Redesigning a nanobody against a STAS domain-containing protein from Amycolatopsis magusensis

The target is a STAS domain-containing protein from the bacterium Amycolatopsis magusensis, and the sequence used may be one domain of it. STAS domains take their name from sulfate transporters and anti-sigma factor antagonists, the proteins in which the fold was recognized. Everything below, structures and outcomes alike, was computed by a structure prediction model; none of it has been tested at the bench.

Target sequence: MNTLTVATKTSSEGAVLVVAGDLDFASAPLVREALEGVQVTAGQSLVLDLGGMTFCDSGGLTALVAARHQAVEAGAEIVLAAVPEHTRRILKLVGLESLFVLRPQA

The binder is a nanobody, a single antibody domain that contacts its target mainly through three loops, CDR1, CDR2 and CDR3. Residues are numbered sequentially along each chain, not by an antibody scheme.

Starting nanobody sequence: QVQLQESGGGLVQAGGSLRLSCAASAAISPIAVMGWYRQAPGKERAAAAAALTEDFTVAADSVKGRFTISRDNAKNTVYLQMNSLKPEDTAVYYCAALELTPSLGRYWGQGTQVTVSS

In silico complex, binder last:
């Protein structure tokens, strides 16, 4: 089990959440808590940097959709960056891939 | 090995409703994604709706507001309620369970035909 960490970076372009560790049912609330501290507006991007994510189950997927909901409500773009290949295949299989802008691994 | 069996397909007029059911032969992990996928003639199979957990569901934009997925883990069953059906919804509908493990275990039903006439 890799403890989940979420680091938030803000700028004029929006916010980046850097997610590292296991994103699962038990740790998903940490992402939701970080999202509560994030404000984005129309024309900005909410970026989830998933390059350090070591595991993602269905509970973890709900956190990604929650981030999307917040970005869409604000009129902002939702981006997943550096999605691990295994997780990207899961996103495609469950029909979630088209809900996000995907950027290659950094 | 889990087997999935769909039921409830058929012919329906546009604007009508159908309810699809999918029974699993054994308990499905509560962390597995259960979903309904469809394949229209000449198209690739695509997700229509998925239950990420018993309480958290998503739907494709093309069916949002019209299709509702639900899962009952106690009954090993997932449902798709399809309302306001359009001819474009005509497809073979497949139930699937996706275990989110490194091996990505996937189980598919045999499919049930839904035909929506204008």
């Amino acid at each position: 089990m890799n403890t989940l960490t979420v680091a938030t970076k803000t700028s004029s372009e929006g916010a980046v959440l850097v997610v590292a560790g296991d994103l699962d049912f038990a740790s998903a609330p940490l992402v939701r808590e970080a999202l509560e501290g994030v404000q984005v507006t129309a024309g900005q991007s909410l970026v989830l940097d998933l390059g350090g994510m070591t595991f993602c189950d269905s509970g973890g997927l709900t956190a990604l959709v929650a981030a999307r909901h917040q970005a869409v409500e604000a009129g902002a773009e939702i981006v997943l960056a550096a999605v691990p290949e295994h997780t990207r295949r899961i996103l495609k299989l469950v029909g979630l891939e088209s809900l996000f802008v995907l950027r290659p691994q950094a | 090995q889990v087997q999935l069996q769909e039921s409830g397909g058929g012919l329906v007029q546009a604007g009508g409703s159908l309810r699809l059911s999918c029974a699993a032969s054994a308990a499905i992990s509560p962390i597995a994604v259960m979903g309904w996928y469809r394949q229209a003639p000449g198209k690739e199979r695509a997700a229509a709706a998925a239950a990420l957990t018993e309480d958290f569901t998503v739907a494709a934009d093309s069916v949002k507001g019209r299709f509702t997925i639900s899962r009952d883990n106690a009954k090993n069953t997932v449902y798709l309620q399809m309302n306001s059906l359009k001819p474009e919804d005509t497809a073979v509908y497949y139930c699937a369970a996706l275990e989110l493990t490194p091996s990505l275990g996937r189980y598919w039903g045999q499919g049930t035909q839904v035909t929506v006439s204008s």

In the predicted complex, the nanobody sat on a largely nonpolar patch of the target formed by helices and the loops beside them. From CDR1, Ile31 made a hydrogen bond through its backbone to the target's Ser58, and Val33 lay against Val94. From CDR2, Leu52 reached Leu61, Thr62 and Leu96, Phe56 covered Thr62 and Val65, and Val58 met Val65 and Leu96. From CDR3, Leu98 and Arg106 rested on Leu93, Leu100 contacted Asp57, Ser58 and Ile90, and Leu104 contacted His86, Arg89 and Ile90. In the framework, Tyr37 hydrogen-bonded to the backbone of Leu93, while Lys64 sat near the target's Arg68, two positive charges close together. This design was the first baseline.

The first variant carried L52Y, in CDR2. The original leucine touched the target's Leu61, Thr62 and Leu96, and its backbone hydrogen-bonded to Ser58. Computed against the baseline, L52Y was negative for binding. The model gave no pose for Tyr52 that could be trusted, so its contacts are unknown. A plausible reason is that tyrosine, larger than leucine and carrying a polar hydroxyl, suited this nonpolar spot poorly. The baseline kept Leu52.

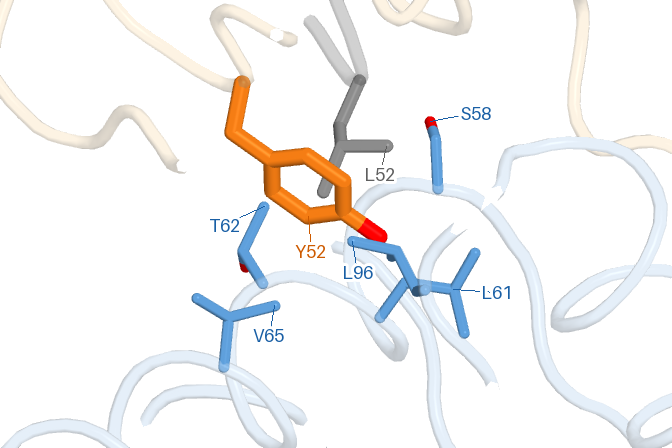
Close-up of L52Y, with the old side chain in gray, the new one in orange and the target's Ser58, Leu61, Thr62, Val65 and Leu96 in blue. The close-ups each come from a single predicted structure, whose polar contacts are dashed; some don't hold up in repeat predictions, and the text doesn't count them.

The next variant paired two CDR2 mutations, T53Y and V58L. Thr53 had made only marginal contact with the target's Ser58 and Thr62, whereas Val58 was well placed against Val65 and Leu96. The double variant was predicted to bind the target less avidly than the baseline. Neither new side chain could be placed reliably. Both mutations add bulk, which one or both sites may not have accommodated, but the pairing hides which mattered. Neither was carried forward.

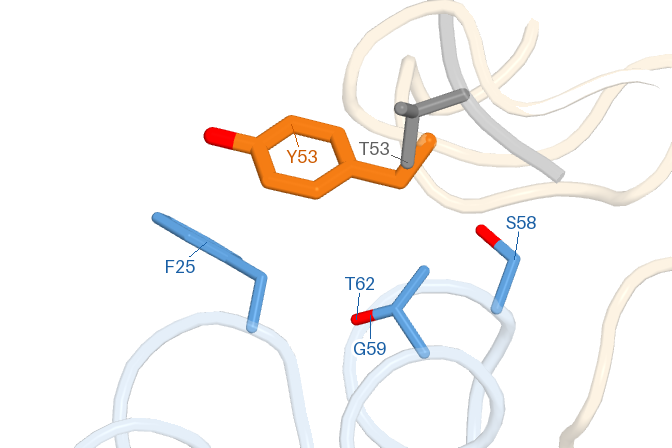
Close-up of T53Y, with the target's Phe25, Ser58, Gly59 and Thr62.

Another CDR2 pair followed, T53S and F56S. Thr53 again contributed little, while the ring of Phe56 lay over the target's Thr62 and Val65. Per the run, the pair appeared to compromise predicted binding. No dependable arrangement of the two serines emerged. Serine is small and polar, so losing the large aromatic ring at position 56 is a likely contributor, though T53S cannot be cleared of blame. The baseline stood.

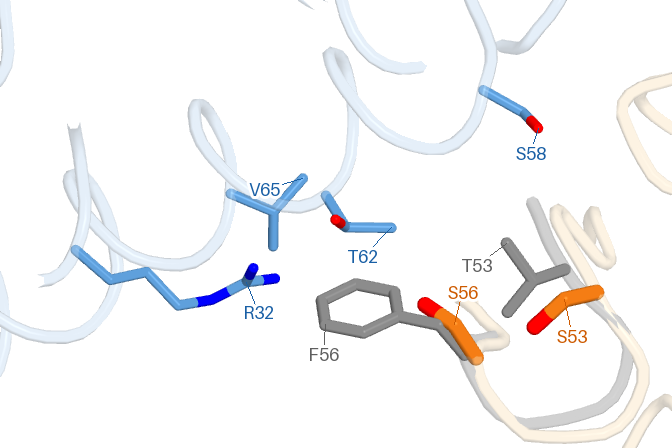
Close-up of F56S and T53S, with the variant laid onto the earlier design's pose and the target's Arg32, Ser58, Thr62 and Val65 drawn.

F56R came next as a single mutation, replacing the same phenylalanine over Thr62 and Val65. Scoring F56R suggested poorer predicted binding to the target. The model did not settle on a trustworthy position for the arginine. The probable problem is polarity: a charged side chain took the place of an aromatic one that had been lying on Val65 and the nonpolar part of Thr62. Phe56 stayed.

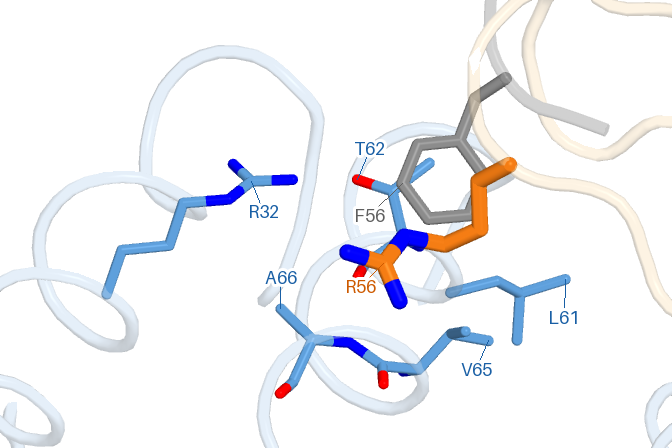
Close-up of F56R, with the variant laid onto the earlier design's pose and the target's Arg32, Leu61, Thr62, Val65 and Ala66 drawn.

The following variant changed CDR3 twice, with L100Y and R106A. Leu100 had contacted the target's Asp57, Ser58 and Ile90, and Arg106 had rested on Leu93. Computed against the baseline, the pair was flat for binding. Tyr100 kept Asp57 and Ile90, gave up Ser58 and picked up Phe55, while Ala106 held no lasting contact. Tyrosine's large aromatic ring may have made up for what the shortened residue 106 lost, but the two effects cannot be separated. With no predicted gain, the baseline was unchanged.

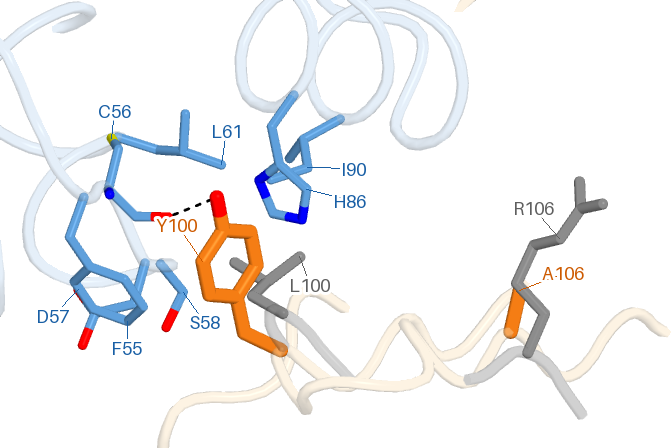
Close-up of L100Y and R106A, with the target's Phe55, Cys56, Asp57, Ser58, Leu61, His86 and Ile90.

F56L then replaced the CDR2 phenylalanine with a smaller nonpolar residue, again at the site facing the target's Thr62 and Val65. The F56L variant was predicted to bind the target less avidly than the baseline. Where Leu56 would sit remained uncertain. Leucine is nonpolar too, so polarity cannot be the explanation here; the loss of the broad aromatic ring may be. The phenylalanine remained in the baseline.

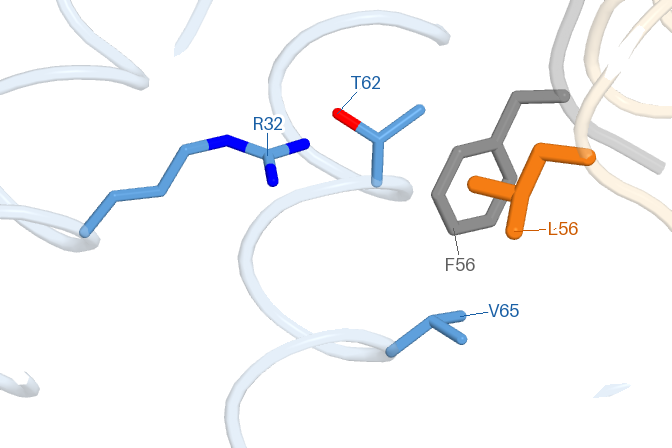
Close-up of F56L, with the target's Arg32, Thr62 and Val65.

The next variant joined V33A in CDR1 to P102V in CDR3. Val33 lay against the target's Val94, and Pro102 only grazed His86. Per the run, this combination appeared to compromise predicted binding. Neither replacement had a reliable pose. Alanine is smaller than valine and offers less nonpolar surface to Val94, which could account for some of the loss, but P102V may have contributed as well. Both original residues were retained.

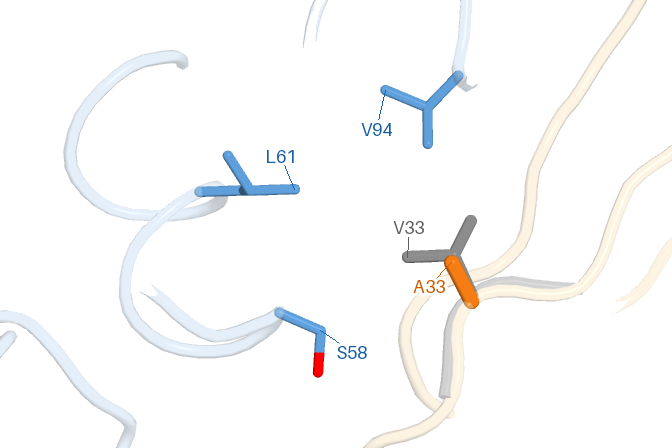
Close-up of V33A, with the variant laid onto the earlier design's pose and the target's Ser58, Leu61 and Val94 drawn.

I31A in CDR1 was then combined with F56I in CDR2. Ile31 supplied the backbone hydrogen bond to the target's Ser58, and Phe56 covered Thr62 and Val65. Scoring the pair suggested essentially unchanged predicted binding. Ala31 kept the bond, as might be expected of one made by the backbone. Ile56 still touched Thr62 but lost Val65, and the unmutated Leu100 gained contact with Leu61. That extra nonpolar contact may have offset the smaller footprint at position 56. Neither mutation entered the baseline.

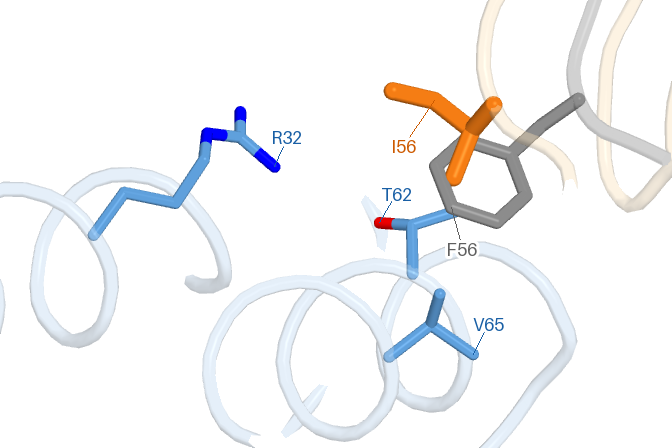
Close-up of F56I, with the target's Arg32, Thr62 and Val65.

L52Q returned to the CDR2 leucine that touched the target's Leu61, Thr62 and Leu96 and hydrogen-bonded to Ser58 through its backbone. Computed against the baseline, L52Q was negative for binding. Gln52 could not be located with confidence. Its polar amide is probably a poor substitute for a nonpolar side chain beside Leu61 and Leu96. Leu52 stayed.

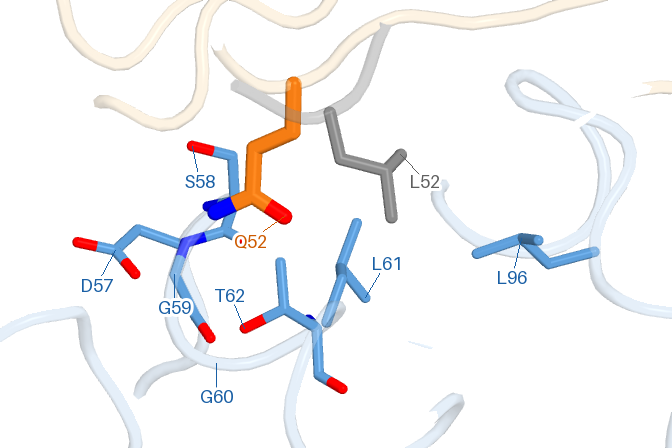
Close-up of L52Q, with the variant laid onto the earlier design's pose and the target's Asp57, Ser58, Gly59, Gly60, Leu61, Thr62 and Leu96 drawn.

The next variant put L52V together with P102V. The contacts at stake were Leu52's with Leu61, Thr62, Leu96 and the Ser58 backbone bond, plus Pro102's slight touch on His86. The double variant was predicted to bind the target less avidly than the baseline. Again the model offered no firm placement for either residue. Valine is nonpolar but shorter than leucine, so it may have filled the space less well; P102V could also have done harm. The baseline did not move.

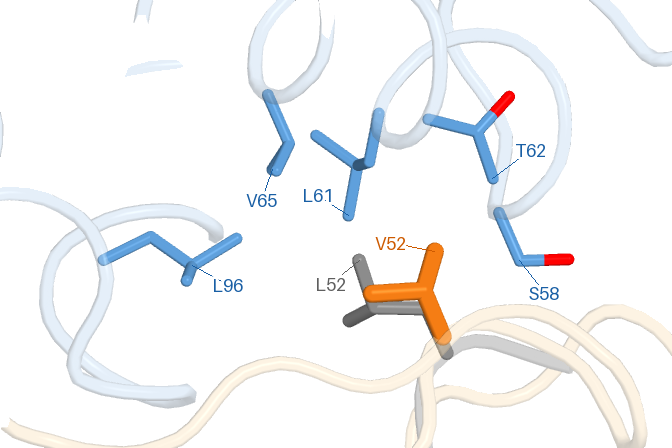
Close-up of L52V, with the target's Ser58, Leu61, Thr62, Val65 and Leu96.

V58G stripped the side chain from the CDR2 valine that met the target's Val65 and Leu96. Per the run, V58G appeared to compromise predicted binding. The altered loop had no trustworthy pose. Glycine has no side chain to set against those two nonpolar residues, which is the simplest explanation. Val58 was kept.

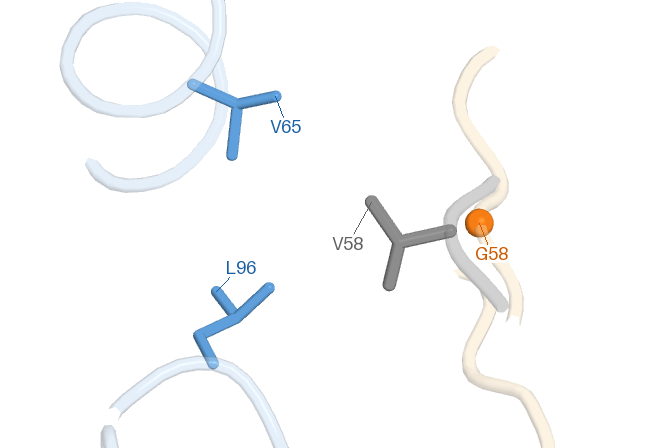
Close-up of V58G, with the variant laid onto the earlier design's pose and the target's Val65 and Leu96 drawn.

A further variant carried I31N in CDR1 and L100M in CDR3. Ile31 held the backbone hydrogen bond to the target's Ser58, and Leu100 contacted Asp57, Ser58 and Ile90. Scoring the pair suggested better predicted binding to the target. Asn31 preserved the backbone bond, and Met100 kept Asp57 and Ile90 while losing Ser58. The unmutated Arg106 gained a hydrogen bond from its side chain to the backbone of Leu93. That bond is one possible source of the gain, but the contacts do not settle the matter or divide credit between the mutations. I31N and L100M both entered the new baseline.

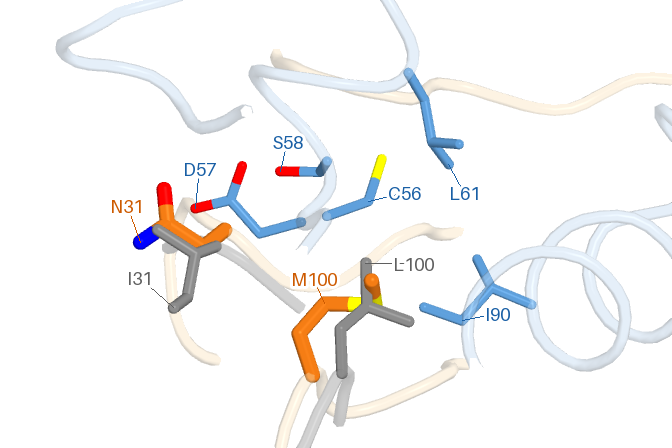
Close-up of L100M and I31N, with the target's Cys56, Asp57, Ser58, Leu61 and Ile90.

R106L tested that CDR3 arginine alone, which now both rested on the target's Leu93 and hydrogen-bonded to its backbone. Computed against the baseline, R106L was flat for binding. Leu106 lost the hydrogen bond and made only faint contact with Leu93. The inference is that the bond added little overall, or that a nonpolar side chain compensated for it. Arg106 remained in the baseline.

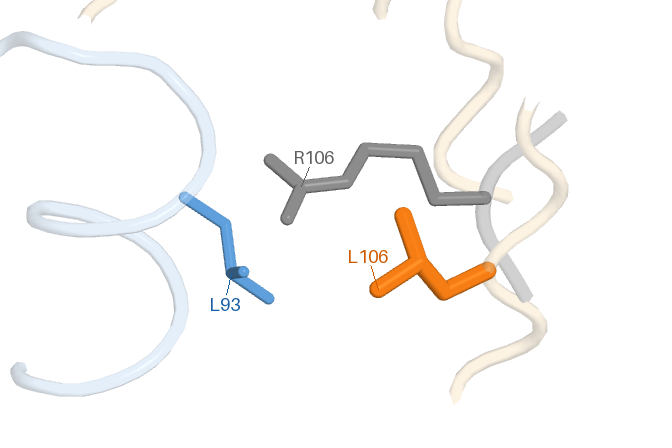
Close-up of R106L, with the target's Leu93.

L52F was next paired with R106N. Leu52 still touched the target's Leu61, Thr62 and Leu96, and Arg106 had its contact and hydrogen bond at Leu93. The double variant was predicted to bind the target less avidly than the baseline. No reliable pose was available for either new residue. Phenylalanine is nonpolar but bulkier than leucine, so size may be the difficulty at position 52, although R106N could share responsibility. Both mutations were dropped.

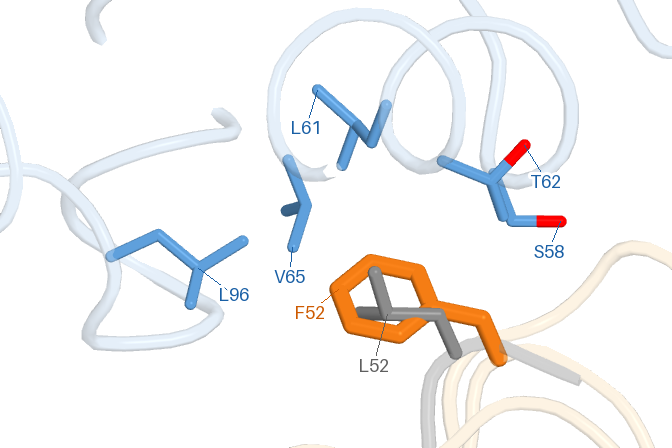
Close-up of L52F, with the target's Ser58, Leu61, Thr62, Val65 and Leu96.

The next variant combined V33I in CDR1 with T53L in CDR2. Val33 lay against the target's Val94, and Thr53 had only weak contact with Ser58 and Thr62. Per the run, the pair appeared to boost predicted binding. Ile33 kept Val94 and added Ser58, while Leu53 settled against Phe25 and Thr62. Both mutations enlarge the nonpolar surface, a reasonable explanation for the gain, though their separate shares are unknown. V33I and T53L joined I31N and L100M in the baseline.

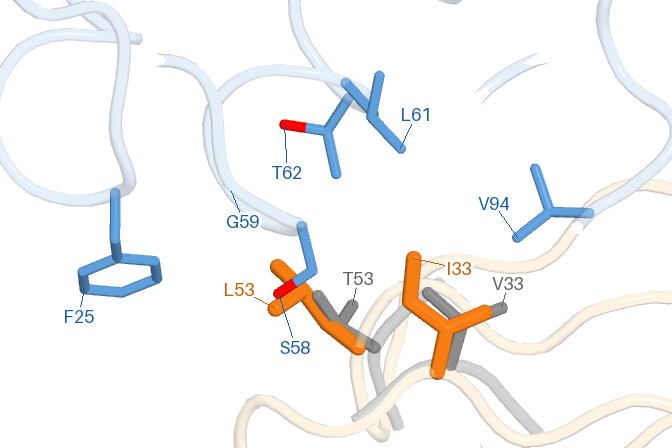
Close-up of V33I and T53L, with the target's Phe25, Ser58, Gly59, Leu61, Thr62 and Val94.

P102K altered the CDR3 proline that made only glancing contact with the target's His86. Scoring P102K suggested much poorer predicted binding to the target. The model had no confident position for the lysine. So slight a lost contact hardly explains so large a drop; replacing a compact nonpolar residue with a long, charged one may have disturbed the surroundings. Pro102 stayed.

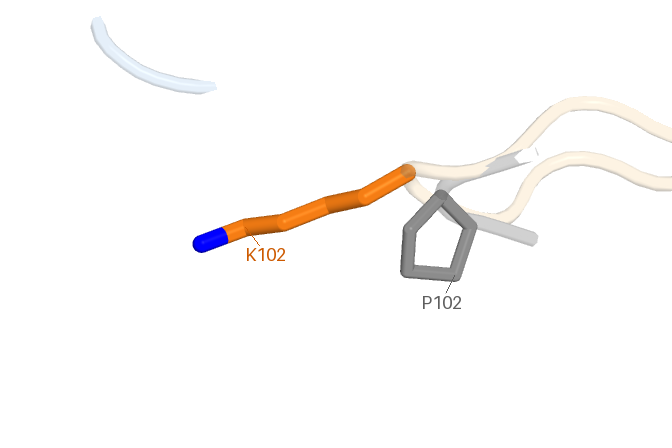
Close-up of P102K, with no target residue close enough to be drawn.

A50V enlarged a CDR2 alanine that just reached the target's Val94. Computed against the baseline, A50V was strongly positive for binding. Val50 itself touched Val94 and Leu96 only lightly. Elsewhere, the framework's Ala47 came to rest on Gly95, and Tyr37 lost its hydrogen bond to the backbone of Leu93. Extra nonpolar surface beside Val94 and Leu96 probably helped, but these modest contact changes do not fully explain so large a predicted gain. A50V was carried forward.

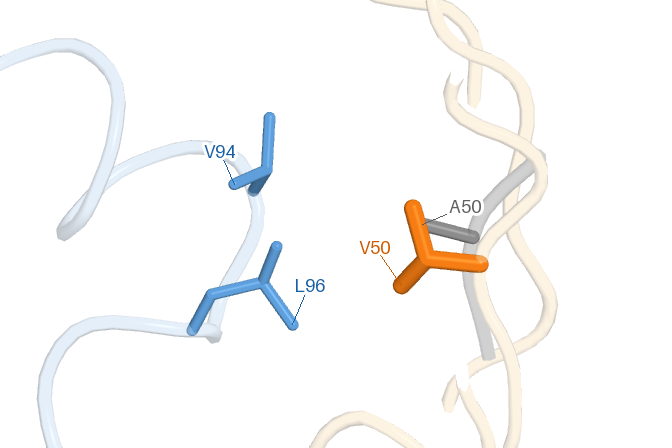
Close-up of A50V, with the target's Val94 and Leu96.

That variant was the best design of the run, predicted to be far better than the start. It carries I31N, V33I, A50V, T53L and L100M.

Final nanobody sequence: QVQLQESGGGLVQAGGSLRLSCAASAAISPNAIMGWYRQAPGKERAAAAVALLEDFTVAADSVKGRFTISRDNAKNTVYLQMNSLKPEDTAVYYCAALEMTPSLGRYWGQGTQVTVSS

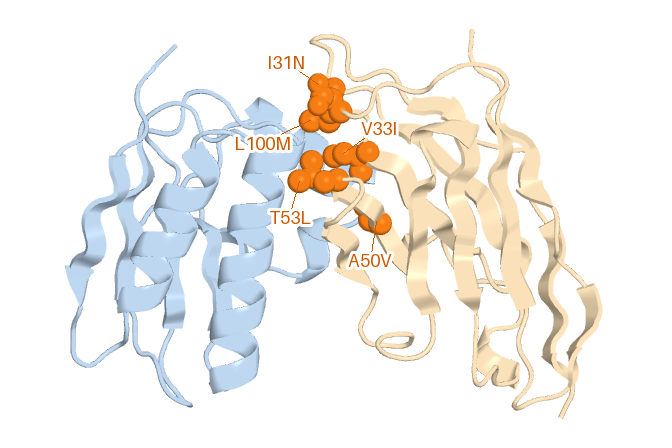
The whole final complex, with the target in pale blue, the binder in pale orange and the side chains that differ from the start as orange spheres.

The final interface was modelled with confidence, and it shows what this target is predicted to want: a closely fitted nonpolar surface, with a few polar contacts around it. CDR2 carries much of it. Position 52 calls for leucine, against Leu61, Thr62 and Leu96. Tyrosine and glutamine each fared worse there alone, and valine and phenylalanine fared worse in pairs, so both polarity and a change of size look risky. Position 56 favors phenylalanine over Thr62 and Val65; arginine and leucine were worse, and serine was worse in a pair. Isoleucine was neutral alongside I31A, which the contacts do not fully reconcile with the leucine result. At position 58, valine serves Val65 and Leu96, and glycine should be avoided.

Larger nonpolar residues are favored at three other positions, with differing certainty. Valine at 50 has the clearest support, since it was tested alone. Isoleucine at 33, against Ser58 and Val94, and leucine at 53, against Phe25, Ser58 and Thr62, improved the prediction only as a pair. Bulk alone is not the rule at 53, because tyrosine there, combined with V58L, did worse.

In CDR3, Leu98 on Leu93 and Leu104 on His86, Arg89, Ile90 and Leu93 persisted throughout and were never varied. Methionine at 100, against Asp57 and Ile90, came with a gain alongside I31N, so its own merit is unproven. Position 102 is best left as proline, and lysine there should be avoided. Arg106 contacts Leu93 and bonds to its backbone, yet leucine did about as well, so that position appears tolerant.

Charge matters at the edge. The target's Arg68 began near the binder's Lys64 and ended in a salt bridge with Asp61, which suggests that an acidic residue suits that spot. Overall, the predictions favor keeping the nonpolar core intact, adding modest nonpolar bulk where contact is thin, and keeping charged or polar side chains out of the center.